A binder for this site on 5-formyltetrahydrofolate cyclo-ligase from Eubacteriales faced a mixed chemical problem. Aromatic and aliphatic side chains offered surface to bury, but they lay among charged residues and glycine-containing loops, whose polar groups needed either water or a partner.

Target sequence: MGISVTSKADLRKKVLELRKNLTEEETAGWDQAICQKIKNLGLEKQYGTIYCYISVRGETGTEALIRWYLEQGLKVAVPRVKGREMAFYYIDCFEDLEPGCFGIPEPKKSCMTAEETDAPVIVPGVAFSERFERTGYGAGYYDRFFEKEPQHRKIAICYDFQIAEAIAVDQYDVLMDQIITPGRELSRL

The starting design was a three-helix minibinder of 66 residues: RNLTNEEFKHLMRLIEIFWEKHRDAFEKGEMSVEELSEELQKVAEKHVKEELRLDFYQLFYQEYIE

Structure prediction before any mutation:
């Protein structure tokens, strides 16, 4: 097996096709393993806030992780998009969420904006590479967010099948700092 | 429940056509994310079984927004 650069479109199509067949039974153990690996990083001892997405079906699950951090007293902020912008807002509990665009849960408008520009961010994606590349296809909300706030520690989470050896990217694509899967912990730090 | 292969192909084709139609306006800021969501709902009401609509919206989000 040699090293190859996989096109973004081919990789995304392959990953999405695999994701459609996932069951809760298959992913429960994977999500638990990822959650444990993230907890082992000790972020709650290093930072006051974590930025984390609210997972939907097919994504690495984040509910247990968010609940655990809230129980530890860490502030948790979750994203909301408006126009071309993405920002993070504090939540205290999942009841602070409401249905948003595309059926994606988002923080209620009463939630306060998080302004920590160096908080660790749990990053979703369709595909990542062993070179810490993330696919930038689509609207690019995370890429634009990190361009504006480049100091965040970027911790990608995904399942092992979402990792390629390399992804063709342009010079402006943002690299992850770490990638955590059920079987792997990759780090540039 | 999981999507069948036929259901998946149908939904993916619809979101692809939808994105091709609206991408430029959305990326230029001429169309808000809220307006894009409303337009996607219209496509779903016309072409997607009710039981699959949440999957449809979330597939679009995962492919093109996230």
């Amino acid at each position: 097996m040699g090293i190859s650069v996989t096109s973004k479109a081919d990789l995304r199509k392959k990953v999405l096709e695999l994701r459609k067949n996932l069951t809760e039974e298959e992913t429960a153990g994977w999500d638990q393993a990822i959650c444990q690996k993230i907890k082992n990083l000790g972020l709650e001892k290093q930072y006051g806030t974590i930025y984390c997405y609210i997972s939907v079906r097919g994504e690495t699950g984040t509910e247990a992780l968010i609940r655990w951090y809230l129980e530890q007293g860490l502030k948790v902020a979750v994203p909301r998009v408006k126009g071309r912008e993405m920002a993070f807002y504090y939540i205290d509990c999942f009841e602070d969420l409401e249905p948003g665009c595309f059926g994606i849960p988002e923080p209620k408008k009463s939630c306060m904006t998080a302004e920590e520009t160096d908080a660790p961010v749990i990053v979703p994606g369709v595909a990542f590479s062993e070179r810490f590349e993330r696919t930038g296809y689509g609207a690019g909300y995370y890429d634009r967010f990190f361009e504006k706030e480049p100091q965040h520690r970027k911790i990608a989470i995904c399942y092992d099948f979402q990792i390629a050896e390399a992804i063709a990217v342009d010079q402006y694509d943002v690299l992850m700092d770490q990638i955590i899967t059920p079987g792997r912990e990759l780090s540039r730090l | 429940r999981n999507l069948t292969n036929e259901e998946f192909k149908h939904l993916m084709r619809l979101i692809e056509i939808f994105w091709e139609k609206h991408r430029d306006a959305f990326e230029k800021g001429e169309m808000s994310v809220e307006e894009l969501s409303e337009e996607l709902q219209k496509v779903a009401e016309k072409h997607v079984k009710e039981e699959l609509r949440l999957d449809f919206y979330q597939l679009f989000y995962q492919e093109y927004i996230e």

No experiment stands behind the structures or binding outcomes described here; all are computed predictions.

## Trial 1: Tyr57Phe

Tyr57, in the binder's third helix, rested against target Phe102. Scored against the target, the Tyr57Phe variant showed essentially no change in predicted affinity, and the starting design remained the running best. Phenylalanine kept the same contact, which suggested that the hydroxyl added little.

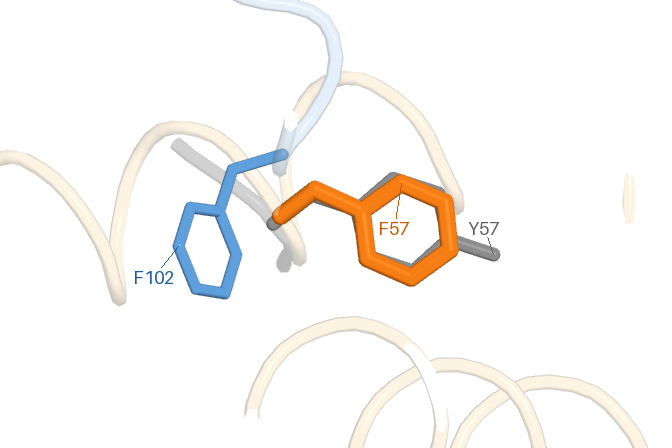
Tyr57Phe beside target Phe102, with the old side chain in gray, the new one in orange and the target in blue. In every panel, a dashed line is a polar contact in that particular model; the text counts only contacts that most of the models share.

## Trial 2: Val33Asp

Val33, in the second helix, sat against target Val81, Lys82 and Phe102. In this model, Val33Asp appeared to leave the binder far worse at binding, and it was dropped. The complex could not be placed with confidence, so no new contacts could be read. A likely cause was the cost of stripping water from a carboxylate on a largely nonpolar patch, even with a lysine nearby.

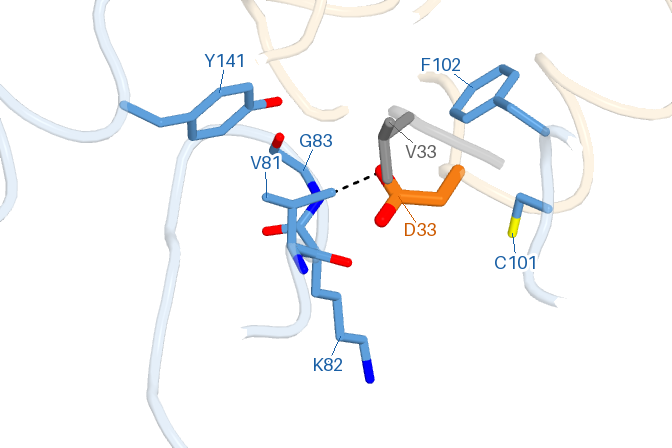
Val33Asp with target Val81, Lys82 and Phe102 among the surrounding residues.

## Trial 3: Leu3Pro

Leu3, in the binder's N-terminal loop, only grazed target Lys20. Given Leu3Pro, the model expected improved binding, and the variant became the running best. Proline made equally little contact, but binder Asn2 gained a hydrogen bond to the backbone of target Lys20. Binder Leu59 also met target Leu16, and binder Gln62 bonded to target Arg19. Proline restricts the backbone and may have helped by positioning its neighbors.

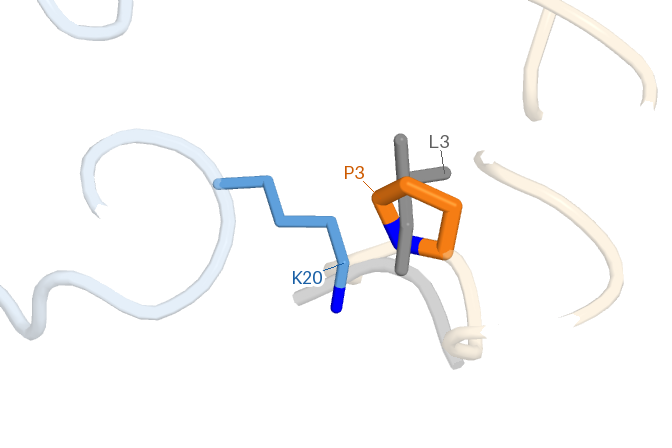
Leu3Pro beside target Lys20.

## Trial 4: Glu66Gln

The binder's C-terminal Glu66 lay near the like charge of target Glu59, touched target Pro124 and Tyr142, and hydrogen-bonded through its backbone to target Arg134 and Tyr142. Predicted affinity after Glu66Gln was reduced, so glutamate stayed.

Glutamine bonded to Glu59 and still touched Pro124, but lost Arg134 and Tyr142. The backbones of binder Gln62 and Glu63 also let go of target Arg12. Relieving the repulsion apparently did not repay a looser C-terminus.

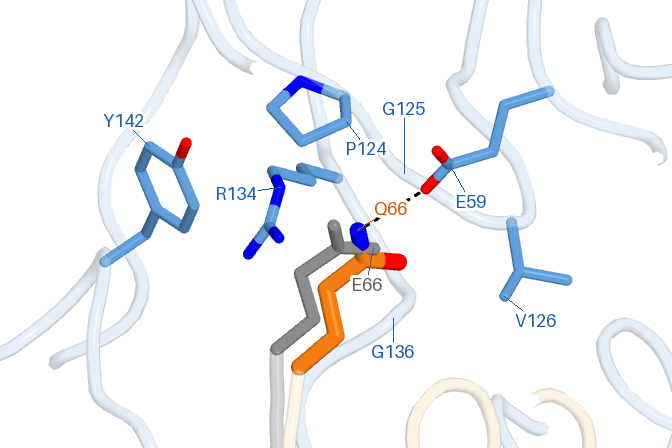
Glu66Gln with target Glu59, Pro124, Arg134 and Tyr142.

## Trial 5: Glu34Arg

Glu34, in the second helix, leaned on target Cys101. The bottom line on Glu34Arg was poorer predicted binding, and the running best stood. Arginine scarcely reached Cys101, and neighboring binder Val33 lost contact with target Lys82. A longer, positive side chain may have been hard to accommodate near that lysine.

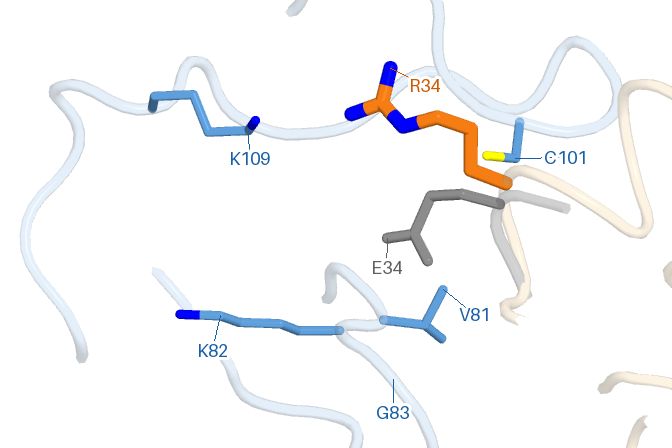
Glu34Arg with target Lys82, Cys101 and Lys109.

## Trial 6: Leu54Phe

Leu54, in the third helix, fitted against target Gly103. The Leu54Phe variant showed a large loss in computed affinity and was set aside. The ring only brushed target Phe102 and Gly103, while binder Gln58 lost both its bond to the Gly103 backbone and its contact with target Ile104. Binder Arg1 also lost its backbone bond to target Arg57, although binder Glu63 gained packing against target Arg12. The bulkier, rigid ring probably disturbed the helix's fit along the target loop.

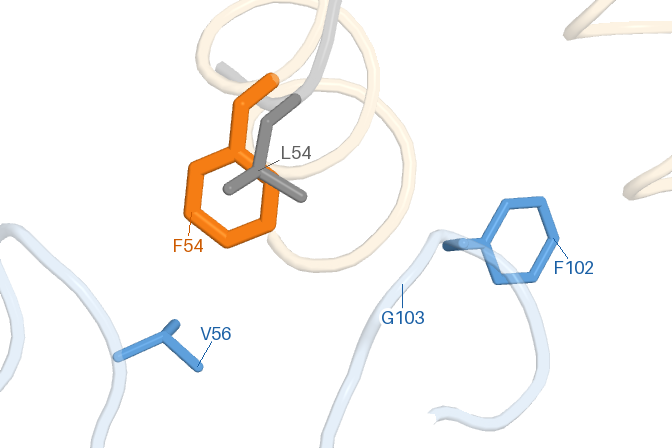
Leu54Phe with target Val56, Phe102 and Gly103.

## Trial 7: Ala44Gly

Ala44, in the second helix, had no lasting contact with the target. In this model, Ala44Gly appeared to make the binder better at binding, and it joined Leu3Pro in the running best. Glycine had no lasting contact either, though binder Glu66 gained a backbone-to-backbone hydrogen bond with target Tyr141. Glycine usually destabilizes helices, and the local contacts did not explain the gain; a small shift in helix packing was one possibility.

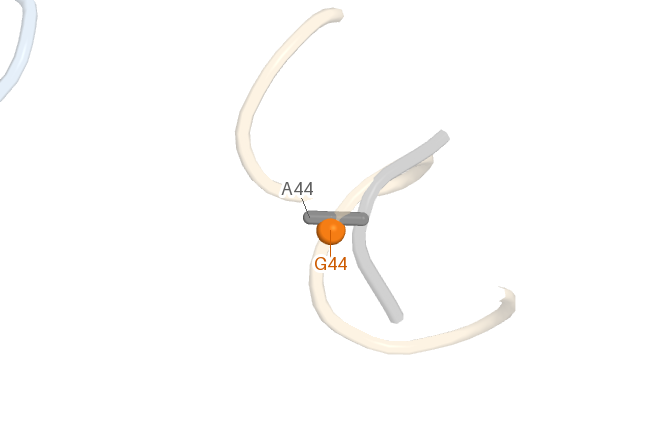
Ala44Gly, with no target residue close enough to be drawn.

## Trial 8: Pro3Leu

Pro3 lightly touched target Lys20 and Arg57, and Pro3Leu restored the original loop residue with Gly44 now present. Given this substitution, the model expected diminished binding, so proline was retained. Leucine only skimmed Arg57. Binder Asn2 lost its bonds to Arg57 and the Lys20 backbone, and binder Trp19 left target Gly138. Together with trial 3, this supported the idea that proline organized the loop for its neighbor.

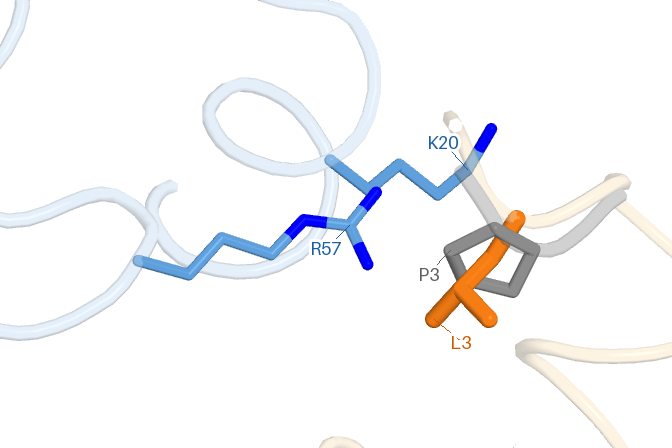
Pro3Leu with target Lys20 and Arg57.

## Trial 9: Glu16Asp

Binder Glu16, in the first helix, formed a salt bridge with target Lys13. Modelled affinity after Glu16Asp was about unchanged, and the substitution was not carried forward. The shorter acid paired with target Arg12 instead, while binder Glu63 lost its backbone bond to that arginine and binder Phe8 lost target Glu17. One salt bridge seemed to stand in for the other.

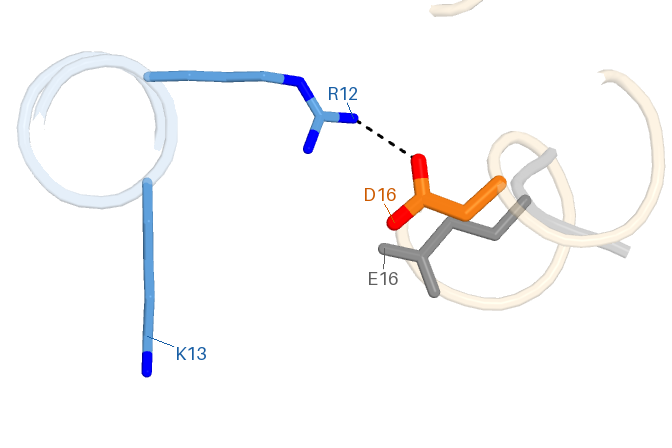
Glu16Asp with target Arg12 and Lys13.

## Trial 10: Glu66Gln

With Gly44 in place, binder Glu66 had the contacts described in trial 4 plus its backbone bond with target Tyr141. On this background, Glu66Gln left predicted binding essentially unaffected, and the running best kept glutamate.

Glutamine again bonded to target Glu59 and lost target Arg134, but this time it held the packing against target Pro124 and Tyr142 and the backbone bonds with both tyrosines. Across the two trials, keeping the terminus seated appeared to matter more than its side-chain charge.

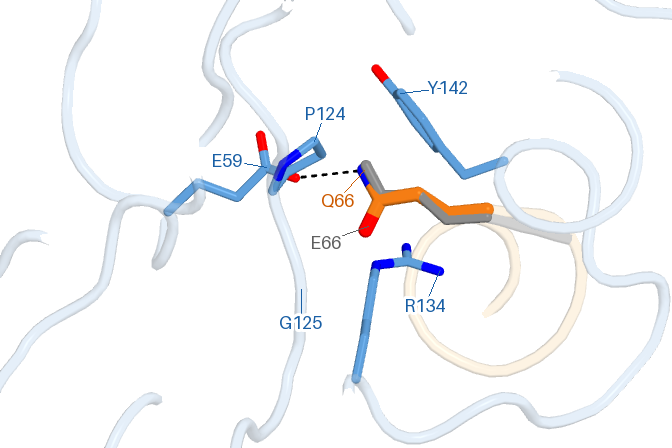
Glu66Gln with target Glu59, Pro124, Arg134 and Tyr142.

## Trial 11: Gln58Ala

Gln58, in the third helix, lay against target Val56 and Ile104 and hydrogen-bonded to the backbone of target Gly103. Scored against the target, Gln58Ala gave a large loss in predicted affinity and was discarded. Alanine reached only Val56, and binder Trp19, Phe26 and Tyr64 lost target Gly138, Tyr141 and Tyr137, respectively. Glutamine probably anchored the helix by combining reach with an amide that could satisfy the target's backbone.

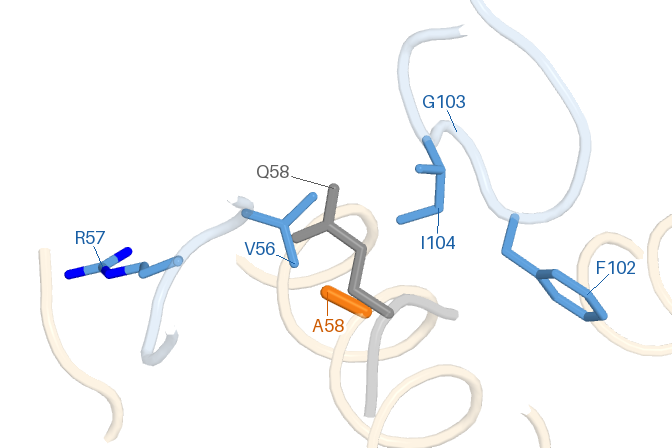
Gln58Ala with target Val56, Gly103 and Ile104.

## Trial 12: Tyr61Asn

Tyr61, also in the third helix, pressed against target Phe102 and Ile104. In this model, Tyr61Asn appeared to leave binding much weaker, and tyrosine stayed. Asparagine still touched both residues, but a small polar amide presumably covered them less well than an aromatic ring. Farther off, binder Trp19 and Phe26 lost target Gly138 and Tyr141, and binder Gln62 lost its bond to target Arg19.

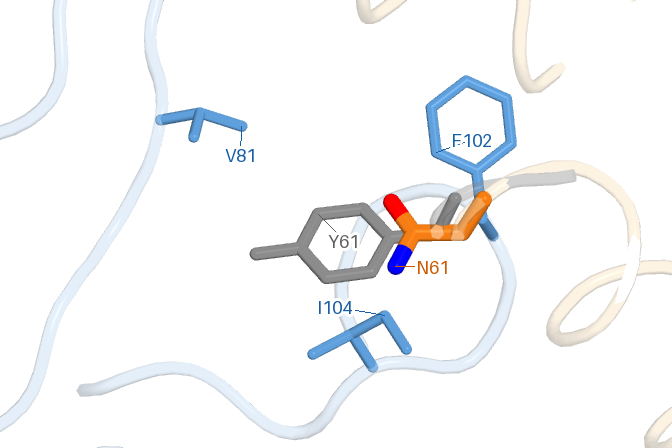
Tyr61Asn with target Val81, Phe102 and Ile104.

## Trial 13: Phe8Arg

Phe8, in the first helix, spanned target Leu16, Glu17 and Lys20. Given Phe8Arg, the model expected sharply diminished binding, and the running best was kept. Arginine touched only Lys20, binder Asn2 and Asn5 lost their bonds to that lysine, and binder Trp19 left target Gly138. New contacts from binder Gln62 and Ile65 to target Val56 and Ala139 did not compensate. The likely trouble was uncovering Leu16 while placing a positive charge beside a lysine.

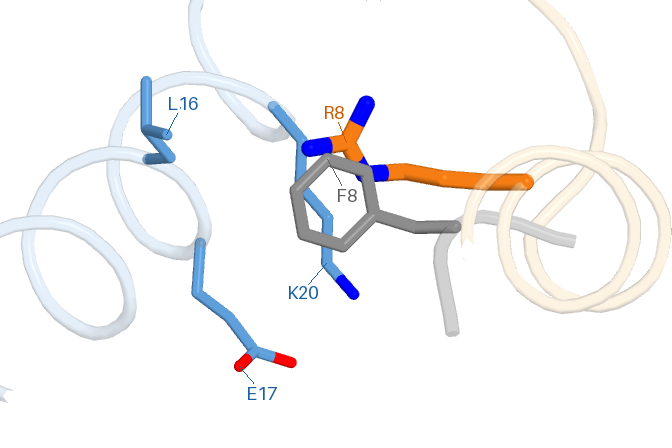
Phe8Arg with target Leu16, Glu17 and Lys20.

## Trial 14: Asp55Ser

Asp55, in the third helix, lay against target Arg57 and formed a salt bridge with it. Computed affinity after Asp55Ser was reduced, so aspartate remained. Serine still hydrogen-bonded to the arginine, but a neutral hydroxyl was probably a poor replacement for a charge pair. Binder Trp19 also lost target Gly138, and binder Glu66 lost its backbone bond with target Tyr141.

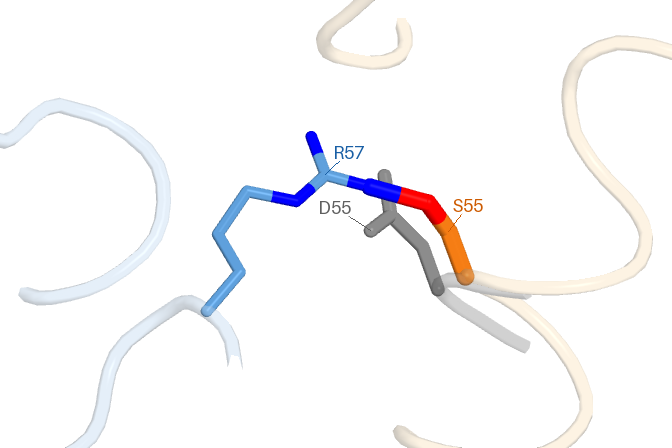
Asp55Ser beside target Arg57.

## Trial 15: Tyr64Val

Tyr64, near the end of the third helix, touched target Tyr137 and shared a backbone hydrogen bond with target Ala139. The bottom line on Tyr64Val was little change in predicted binding, and it was not adopted. Valine kept both interactions and added target Gly138. Binder Trp19 gained Tyr137, while binder Glu66 lost its bond with target Tyr141. The ring seemed dispensable, perhaps because a smaller nonpolar group sufficed for packing.

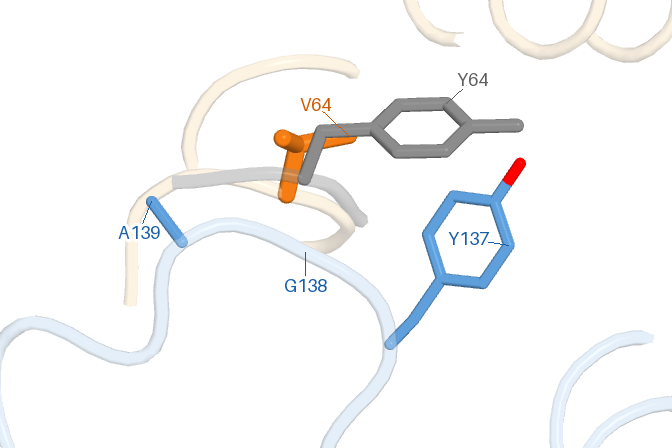
Tyr64Val with target Tyr137, Gly138 and Ala139.

## Trial 16: Ile65Leu

Ile65, at the end of the third helix, contacted target Phe102 and Tyr141 and shared backbone bonds with target Gly140 and Tyr141. The Ile65Leu variant showed a gain in predicted affinity and became the running best.

Leucine kept all but the Gly140 bond. Binder Tyr61 gained target Tyr141, binder Phe26 moved from Tyr141 to target Arg84, and binder Glu63 bonded to target Tyr137. Binder Trp19 and Tyr64 lost target Gly138 and Ala139, respectively. Moving the side-chain branch away from the backbone generally suits a helix, and may have let these residues settle more favorably.

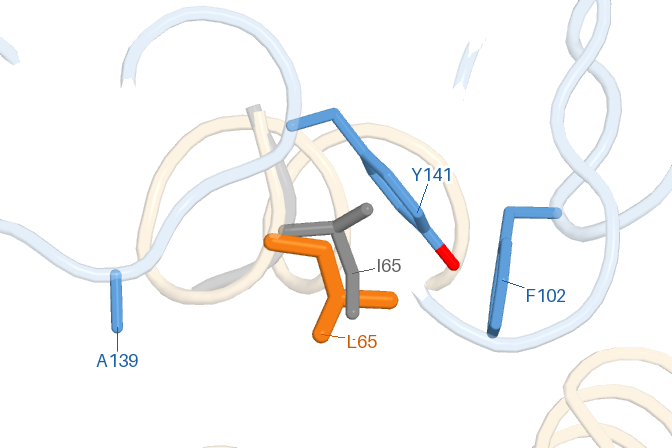
Ile65Leu with target Phe102, Ala139 and Tyr141.

## The resulting design

The best design overall carried Leu3Pro, Ala44Gly and Ile65Leu. It ranked far above the start in predicted binding, and its interface was modelled with confidence.

Final sequence: RNPTNEEFKHLMRLIEIFWEKHRDAFEKGEMSVEELSEELQKVGEKHVKEELRLDFYQLFYQEYLE

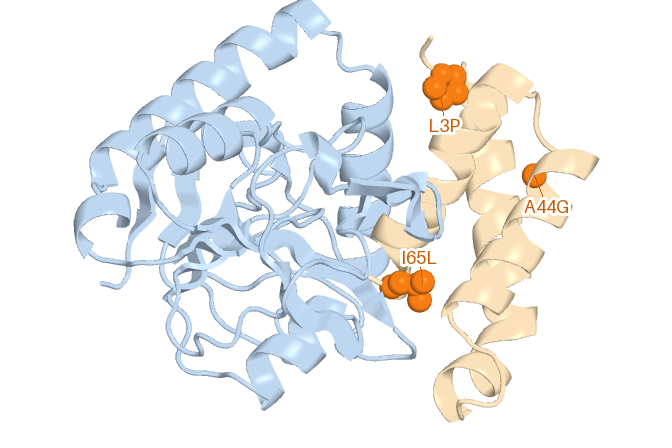
The whole final complex, with the target in pale blue, the binder in pale orange and the side chains that differ from the start as orange spheres.

## What the target wanted

The predictions favored nonpolar cover for two target patches. Around Phe102 and Ile104, this meant a small hydrophobic residue at binder position 33, an aromatic at 61 and leucine at 65, with leucine rather than phenylalanine at 54. Over target Leu16, it meant a nonpolar ring at binder position 8. Among polar contacts, they favored binder Gln58 reaching the target's Gly103 backbone and binder Asp55 pairing with target Arg57. Binder Pro3 and Gly44 appeared to help indirectly.

The model tolerated phenylalanine at binder position 57, aspartate at 16 and valine at 64, while glutamine at 66 depended on the background and never beat glutamate. It disfavored charge at 8 or 33, arginine at 34, added bulk at 54, loss of the acid at 55, and shortened side chains at 58 or 61.